A binder to this GNAT-family acetyltransferase from Pirellulaceae faces a chemically mixed site. Strands, helices and loops place hydrophobic side chains beside charged groups and exposed backbone, and any polar group stripped of its water needs a new partner.

The target sequence is: MNTAEWMAEVRPELMDYERVTAGEMVFVAVDPSGGIVGFLSIWRPECFVHHLYVSESMRRQGVGKALLASLDSWLPRPWTLKCSFENVSALKFYQSLGWMIMSEGENEDGRYYLMTFK

The starting binder, a 70-residue miniprotein, is: SDIIIYRLSPGEPPIEIVVHPDGSIETSPSDLSPEEVLRLIRQLLELMREAARAEASGDYAFLAYAFRRR

The predicted pose of the binder on its target:
């Protein structure tokens, strides 16, 4: 597939990607076969972890911890994130890594904990 | 604006992938073919949609989305 063919094929997807990420840095973890096992997005001006997701088949194998650890060399602390009240498993995960609840809030997506990693 | 993705693999340096608005691609330090970059972007978008569906249905995945920064 030449460059022009692939761009015509993916242009709508690239536009969606740009809209969703809106200038954020995106880190993608891959397995040895090159398959994606997780991703992490950062809003750098606020050191804010926007998205962190690990594929269902790779959960509890340290991918999320490794993605967050990759930030230590370049993203100044403290970091923050918002974790849905309803996402008890993610809350336990973040707390097990040393993230702490700073406050609570609510937006169009629902109620959340604002968490920090010092 | 440019699309920037960092690909992380165990035991290897991160690969920075830049896709410019005109469709040109730059990768560093290792070369990736346009086909490899396309596959990665498609897989990433699909995983992002999976995460959004799980959150919308209340089926919170371990390490699910953090809320929007705004």
């Amino acid at each position: 597939m030449n460059t022009a063919e692939w761009m015509a094929e993916v242009r709508p997807e690239l536009m969606d990607y740009e809209r969703v990420t809106a200038g954020e840095m995106v880190f993608v973890a891959v397995d040895p076969s090159g398959g994606i096992v997780g991703f992490l997005s950062i809003w750098r001006p606020e050191c804010f972890v926007h998205h962190l997701y690990v594929s269902e088949s790779m959960r509890r194998q340290g991918v999320g911890k490794a993605l967050l650890a990759s930030l230590d060399s370049w993203l100044p602390r403290p970091w923050t994130l918002k974790c849905s009240f309803e996402n008890v498993s993610a809350l336990k995960f973040y707390q097990s890594l040393g993230w702490m609840i700073m406050s609570e809030g609510e937006n169009e997506d629902g109620r959340y904990y604002l968490m920090t990693f010092k | 604006s440019d699309i920037i993705i960092y690909r992380l693999s165990p035991g290897e340096p991160p690969i920075e992938i830049v896709v410019h608005p005109d469709g040109s691609i730059e990768t560093s330090p290792s070369d990736l073919s346009p086909e490899e970059v396309l596959r990665l972007i498609r897989q990433l978008l699909e995983l992002m949609r999976e995460a959004a569906r799980a959150e919308a249905s209340g089926d919170y995945a371990f390490l699910a989305y953090a809320f929007r920064r705004r």

All structures and effects on binding here are computational predictions, not measurements. Each variant mutates the parent sequence, meaning the best binder so far.

Binder loop residue Ala61 grazes the target's Tyr53, Arg59 and Ser89, while its neighbour Phe62 rests against target Arg59, Ser89 and Phe93. Does the A61V+F62G variant bind less well than the parent sequence? No, it is predicted to bind about as well, and the parent stays. Val61 meets target Tyr53, while Gly62 makes little contact. New contacts elsewhere, including binder Ile41 with target Met7, may offset the missing ring.

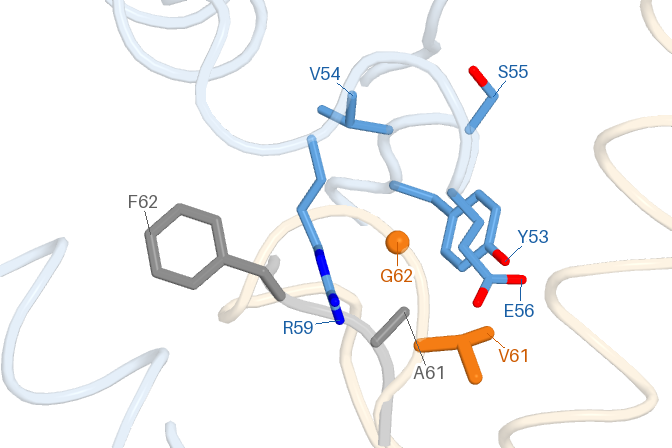
A61V+F62G near target Tyr53, Val54 and Arg59, with the old binder laid onto the new pose, old side chains gray, new ones orange and target residues blue. Only one of the repeated predictions is pictured each time, with dashes for its possible hydrogen bonds; the text follows the consensus of the predictions, so the two can differ.

Ile5, in the binder's first strand, touches target Val28. Is binding worse or better with I5V? Neither: predicted binding is essentially unchanged, and the mutation is not kept. Valine still reaches Val28, so isoleucine's extra carbon appears dispensable.

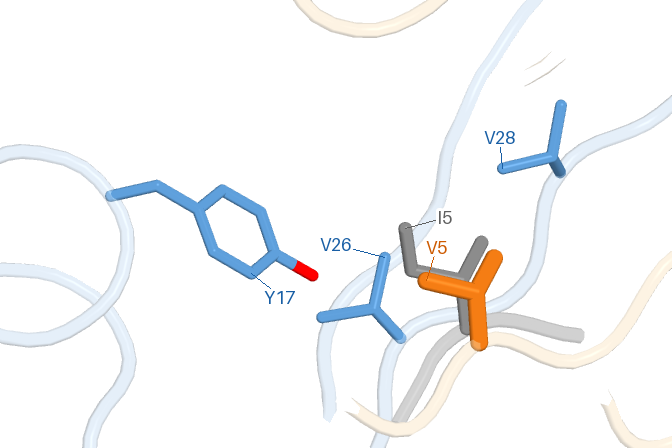
I5V beside target Tyr17, Val26 and Val28.

Binder Ala61 only brushes target Tyr53, Arg59 and Ser89. What is the outcome of A61V alone? Predicted binding is impaired. Valine leans on target Arg59, and binder Arg69 loses its backbone hydrogen bond to target Lys82. Since A61V is tolerated alongside F62G, the loop may need a flexible neighbour to accommodate the branched side chain.

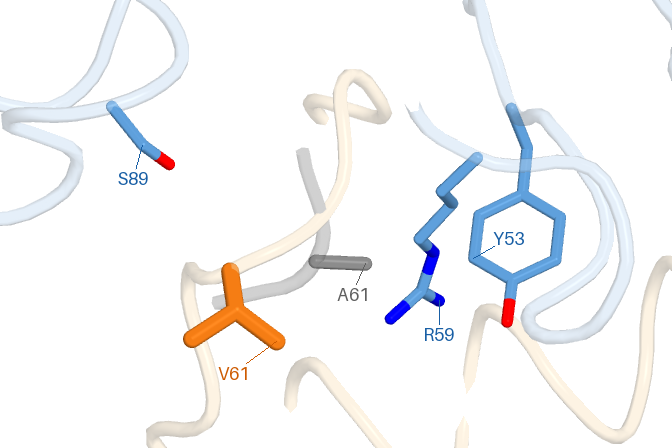
A61V with target Tyr53, Arg59 and Ser89.

Binder Phe62 contacts target Arg59, Ser89 and Phe93. Further along the loop, Phe67 pairs its backbone with target Lys82 and lies against that residue, Ser84 and the stretch from Asp109 to Tyr112. True or false: F62G+F67R would favor binding? True in the prediction, and this variant becomes the parent sequence. Arg67 forms a salt bridge with target Asp109, while Gly62 skims target Leu52, Ala90 and Phe93. A positive charge plausibly suits this acidic target loop, and glycine may help the chain settle, but neither mutation can be credited separately.

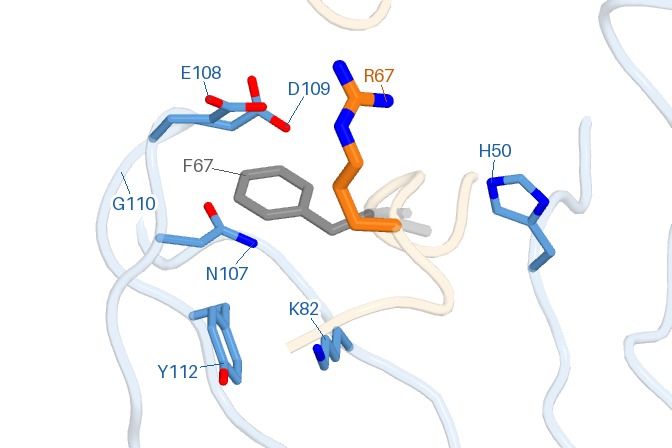
F67R among target Lys82, Glu108, Asp109 and Tyr112.

In the binder's loop, Tyr60 now has only glancing contact with target Asn87, Ser89 and Ala90, as does Arg68 with target Phe48 and His50. Does Y60W+R68M reduce affinity? No, computed affinity stays about level, and the parent is retained. Trp60 rests on target Asn87 and makes a backbone hydrogen bond to Ser89, while Met68 meets target Lys82. Closer contact evidently need not bring a net gain.

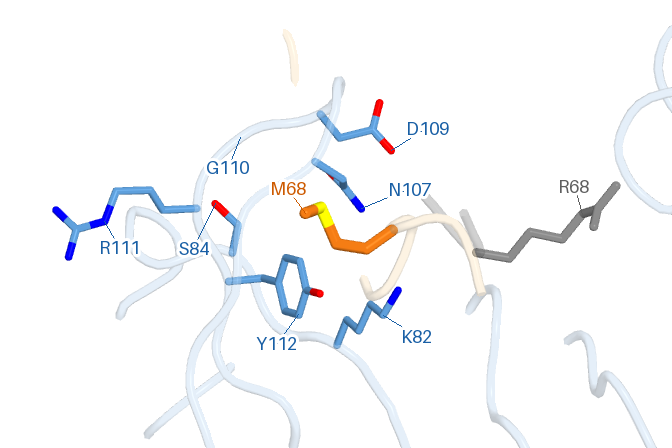
R68M near target Lys82, Ser84 and Asp109, with the old binder laid onto the new pose.

Leu47, in the binder's helix, nestles against target Gly38, Phe39, Tyr53 and Ser55, while Ala61 grazes target Arg59 and Ser89. Does L47I+A61R reduce binding? Yes, it is predicted to. Ile47 picks up target Ile36 but loses Ser55, and Arg61 gains a salt bridge to target Glu56. Branching near the backbone may fit position 47 poorly, or bulk at 61 may disturb the loop.

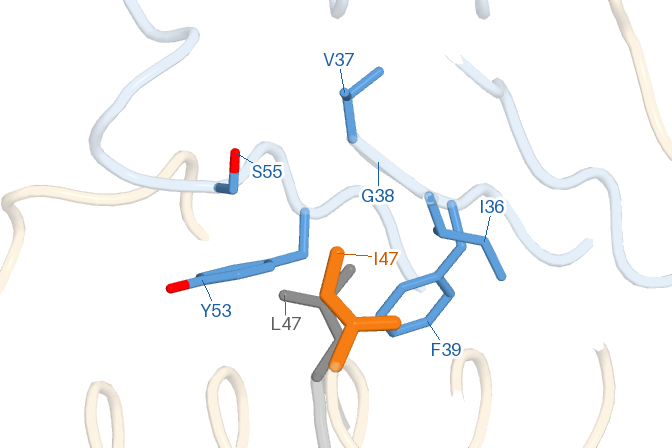
L47I against target Ile36, Gly38, Phe39, Tyr53 and Ser55.

On the same helix, Arg42 forms a salt bridge with target Glu9, and Leu44 presses on target Val28 and Phe39. Does the R42K+L44A variant bind less well than its parent? Yes, far less well by prediction. The binder cannot be placed reliably, so its new contacts are unknown. Lysine preserves the charge whereas alanine removes hydrophobic bulk, making L44A the likelier cause, though this is only an inference.

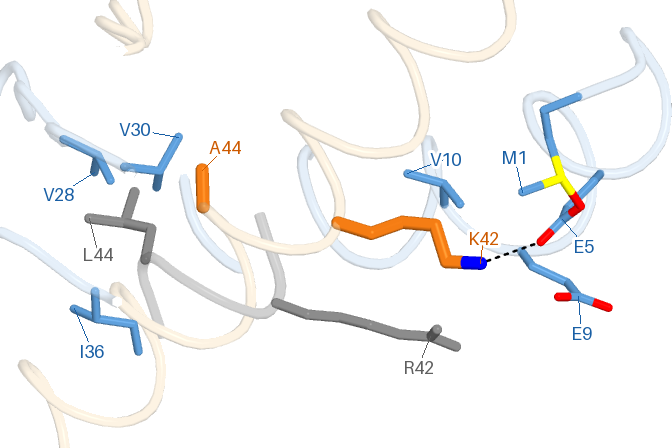
R42K+L44A with target Glu9, Val10, Val28 and Ile36.

Glu16, in the binder's second strand, has no consistent target partner, while loop residue Asp59 makes a backbone hydrogen bond to target Arg59. Is binding worse or better with E16R+D59N? Neither, as modelled, so the parent stands. Neither new residue keeps a lasting contact with the target, which may explain why the charge changes matter little.

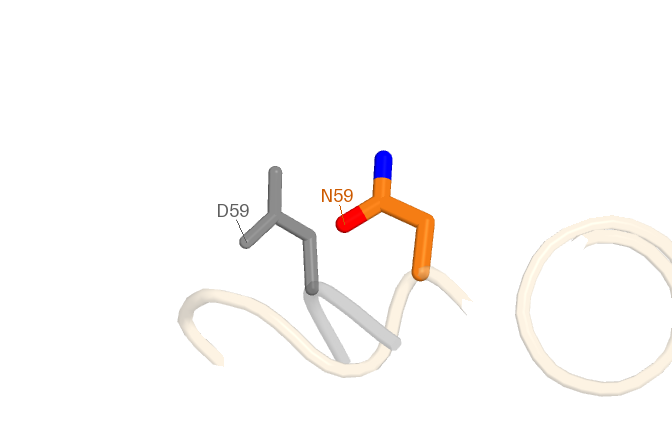
D59N, with the old binder laid onto the new pose and no target residue near enough to draw.

Tyr6, in the binder's first strand, pairs its backbone with target Val26 and Val28 and lays its ring on Met25 and Phe27. Binder Gly62 lightly touches target Leu52, Ala90 and Phe93. How does Y6R+G62P fare? Predicted binding is severely impaired. Arg6 keeps the pairing and Phe27 but leaves Met25, Pro62 makes scant contact, and binder Arg67 loses its packing against target Asp109. A charge on a hydrophobic patch, a stiffened loop, or both could be responsible.

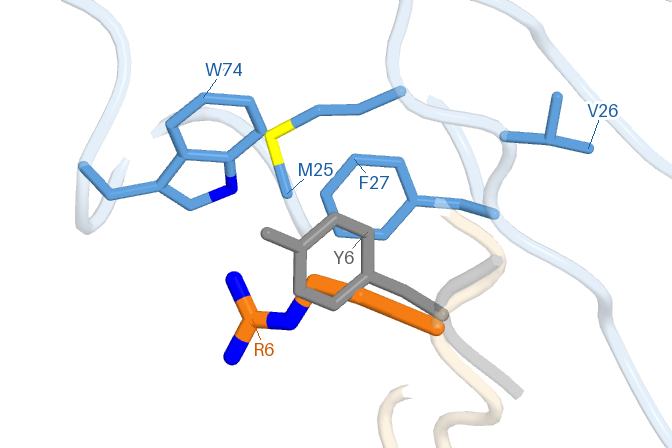
Y6R beside target Met25, Val26, Phe27 and Trp74.

Binder Leu8 continues the strand pairing with target Val28 and Val30 and touches Phe27, while Tyr60 skirts target Asn87, Ser89 and Ala90. True or false: L8S+Y60I would favor binding? False; it is expected to disfavor binding strongly. Ile60 settles on target Asn87, but Ser8 has no stable contact, and binder Ile5 comes off target Val28. Leucine's hydrophobic side chain may be what holds this end of the strand in place.

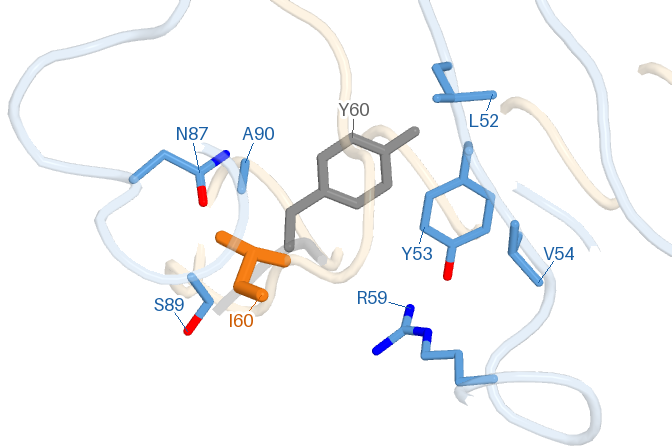
Y60I near target Arg59, Asn87, Ser89 and Ala90.

Besides Leu8 on target Phe27, Val28 and Val30, the binder has helix residue Leu45 on target Glu13. Does L8E+L45V reduce affinity? Yes, predicted affinity falls. Val45 touches target Glu13 and Leu14, but Glu8 loses both the backbone pairing and Phe27. Both polar replacements at position 8 thus loosen the strand, suggesting a need for a hydrophobic residue, although neither is tested alone.

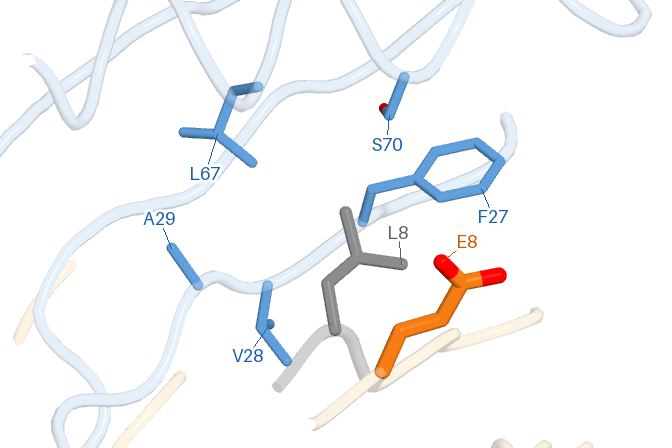
L8E with target Phe27, Val28, Leu67 and Ser70.

Binder Tyr6 covers target Met25 and Phe27 while pairing with Val26 and Val28. Does Y6V reduce binding? No, it increases predicted binding, and the variant becomes the parent sequence. Val6 keeps the pairing and fits against target Phe27 and Trp74. Binder Ile4 now covers target Met25, and binder Leu44 reaches target Val26. Compact, nonpolar and well suited to strands, valine probably lets the surfaces fit more closely.

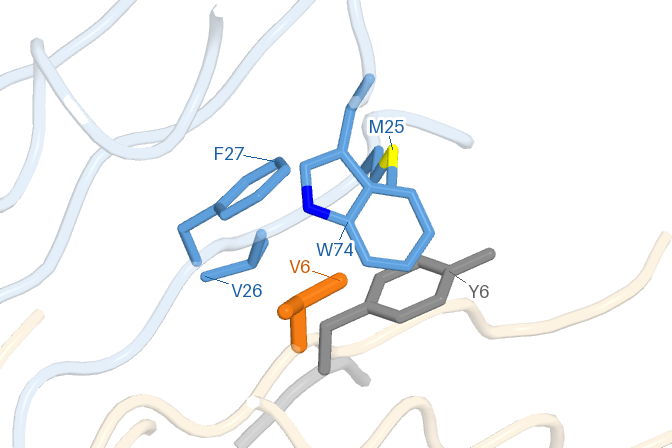
Y6V beside target Met25, Val26, Phe27 and Trp74.

Next along the binder strand, Arg7 lies against target Val30. Does the R7N variant bind less well than the parent sequence? Yes, modelled binding is weaker. Asn7 still touches Val30, but backbone hydrogen bonds vanish on either side, between binder Val6 and target Val26 and between binder Leu8 and target Val28. Asparagine's low preference for strands is a likely reason.

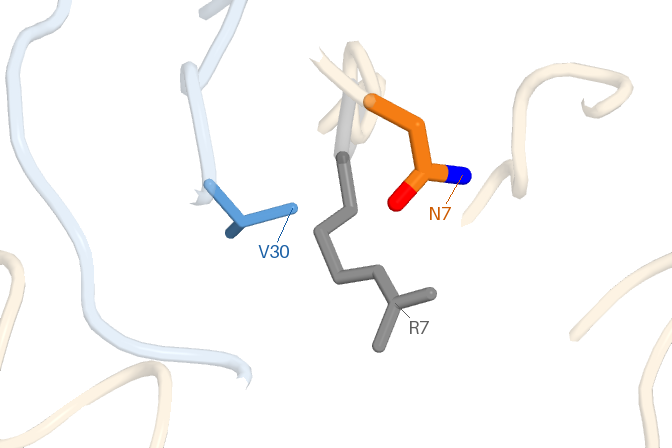
R7N next to target Val30, with the old binder laid onto the new pose.

Val19, in the binder's second strand, touches target Leu14, and loop residue Tyr65 makes a backbone hydrogen bond to target Tyr94. Is binding worse or better with V19R+Y65A? Worse, according to the prediction. Arg19 merely brushes target Ala69, and Ala65 pairs with the backbone of target Leu52. The binder shifts, its Ile4 pairing with target Val30 instead of Val26. Either mutation could lie behind this rearrangement.

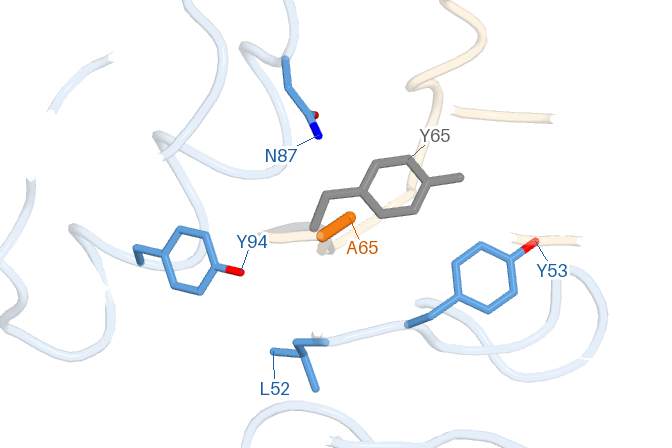
Y65A among target Leu52, Tyr53, Asn87 and Tyr94.

Binder loop residue Pro10 just reaches target Val30, while Arg69, near the chain's end, rests on target Phe48 and Lys82. What is the outcome of P10D+R69M? Computed binding is impaired. Asp10 finds no regular partner, Met69 moves to target Glu108 and Asp109, and binder Arg67 loses its salt bridge to Asp109. That lost charge pair may contribute, whichever mutation causes it.

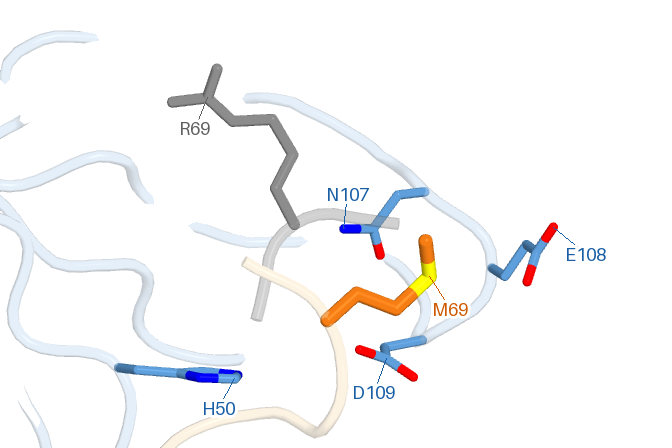
R69M near target His50, Asn107, Glu108 and Asp109.

Binder Leu47 sits against target Gly38, Phe39, Tyr53 and Ser55. True or false: L47V would favor binding? False; predicted binding is far weaker. Valine keeps target Phe39 and Tyr53 and adds Ile36, but loses Gly38 and Ser55. Isoleucine also loses Ser55, so this site seems to need leucine's shape, and both replacements branch near the backbone in a way that helices tend to disfavor.

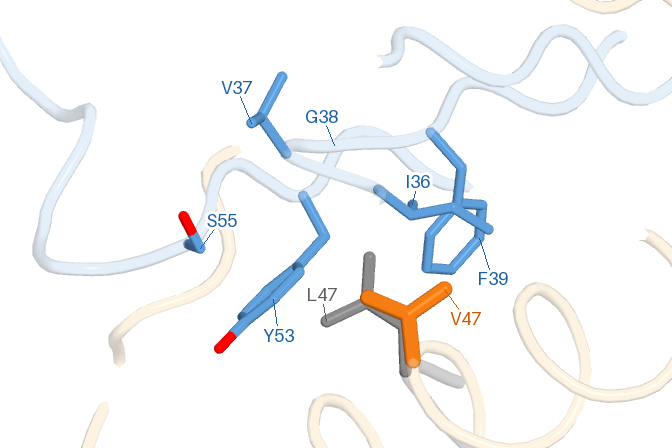
L47V against target Ile36, Gly38, Phe39, Tyr53 and Ser55.

Ala64, in the binder's loop, contacts target Leu52 and Phe93. Does A64L reduce affinity? No, expected affinity is much the same, and the parent is kept. Leu64 touches target Ala90 and pairs its backbone with Leu52, while binder Ala66 pairs with target His50. The loop appears to trade one set of contacts for a comparable one.

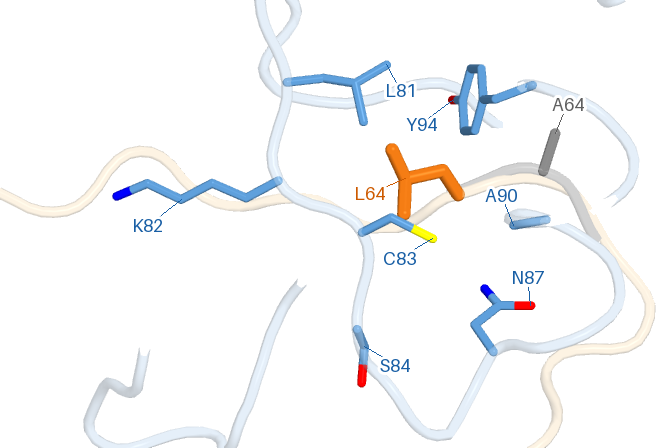
A64L with target Leu81, Asn87, Ala90 and Tyr94.

Ile25, in the binder's third strand, touches target Trp6. Helix residue Glu50 lies against target Tyr53 and hydrogen-bonds to it and to the backbone of Glu56, despite that residue's like charge. Does I25V+E50G reduce binding? Yes, predicted binding drops. Val25 moves to target Met7, and Gly50 hardly reaches Tyr53. Lost hydrogen bonds and a less stable helix may outweigh any relief of repulsion, though I25V could also contribute.

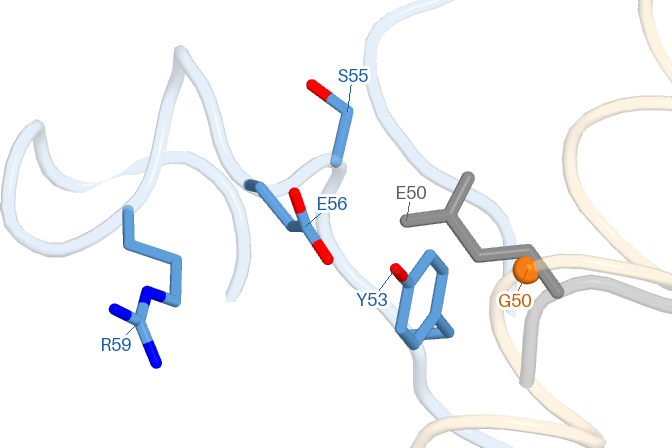
E50G beside target Tyr53, Ser55, Glu56 and Arg59.

The best design overall carries Y6V+F62G+F67R and is predicted to bind far better than the start, with a confidently modelled interface. Its sequence is: SDIIIVRLSPGEPPIEIVVHPDGSIETSPSDLSPEEVLRLIRQLLELMREAARAEASGDYAGLAYARRRR

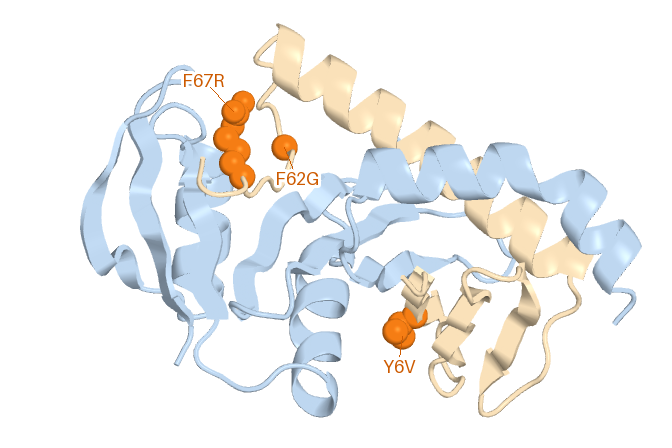
The whole final complex, with the target pale blue, the binder pale orange and the side chains that differ from the start as orange spheres.

The predictions favor a binder whose first strand pairs with target Val26, Val28 and Val30. This calls for a compact hydrophobic residue at binder position 6 against target Phe27 and Trp74, a strand-compatible residue at 7, and probably leucine at 8. On the binder's helix, they favor Leu47 against target Phe39, Tyr53 and Ser55, with paired mutations also pointing to hydrophobic bulk at 44 and a hydrogen-bonding glutamate at 50. In the binder's terminal loop, they favor Gly62 together with Arg67, whose charge complements target Asp109.

They argue against asparagine at binder position 7 and valine at 47 and, less directly, against polar residues at 8, isoleucine at 47, glycine at 50 and replacing Arg69. Extra bulk at loop positions 60, 61 and 64 brings no predicted benefit, even where it makes new contacts.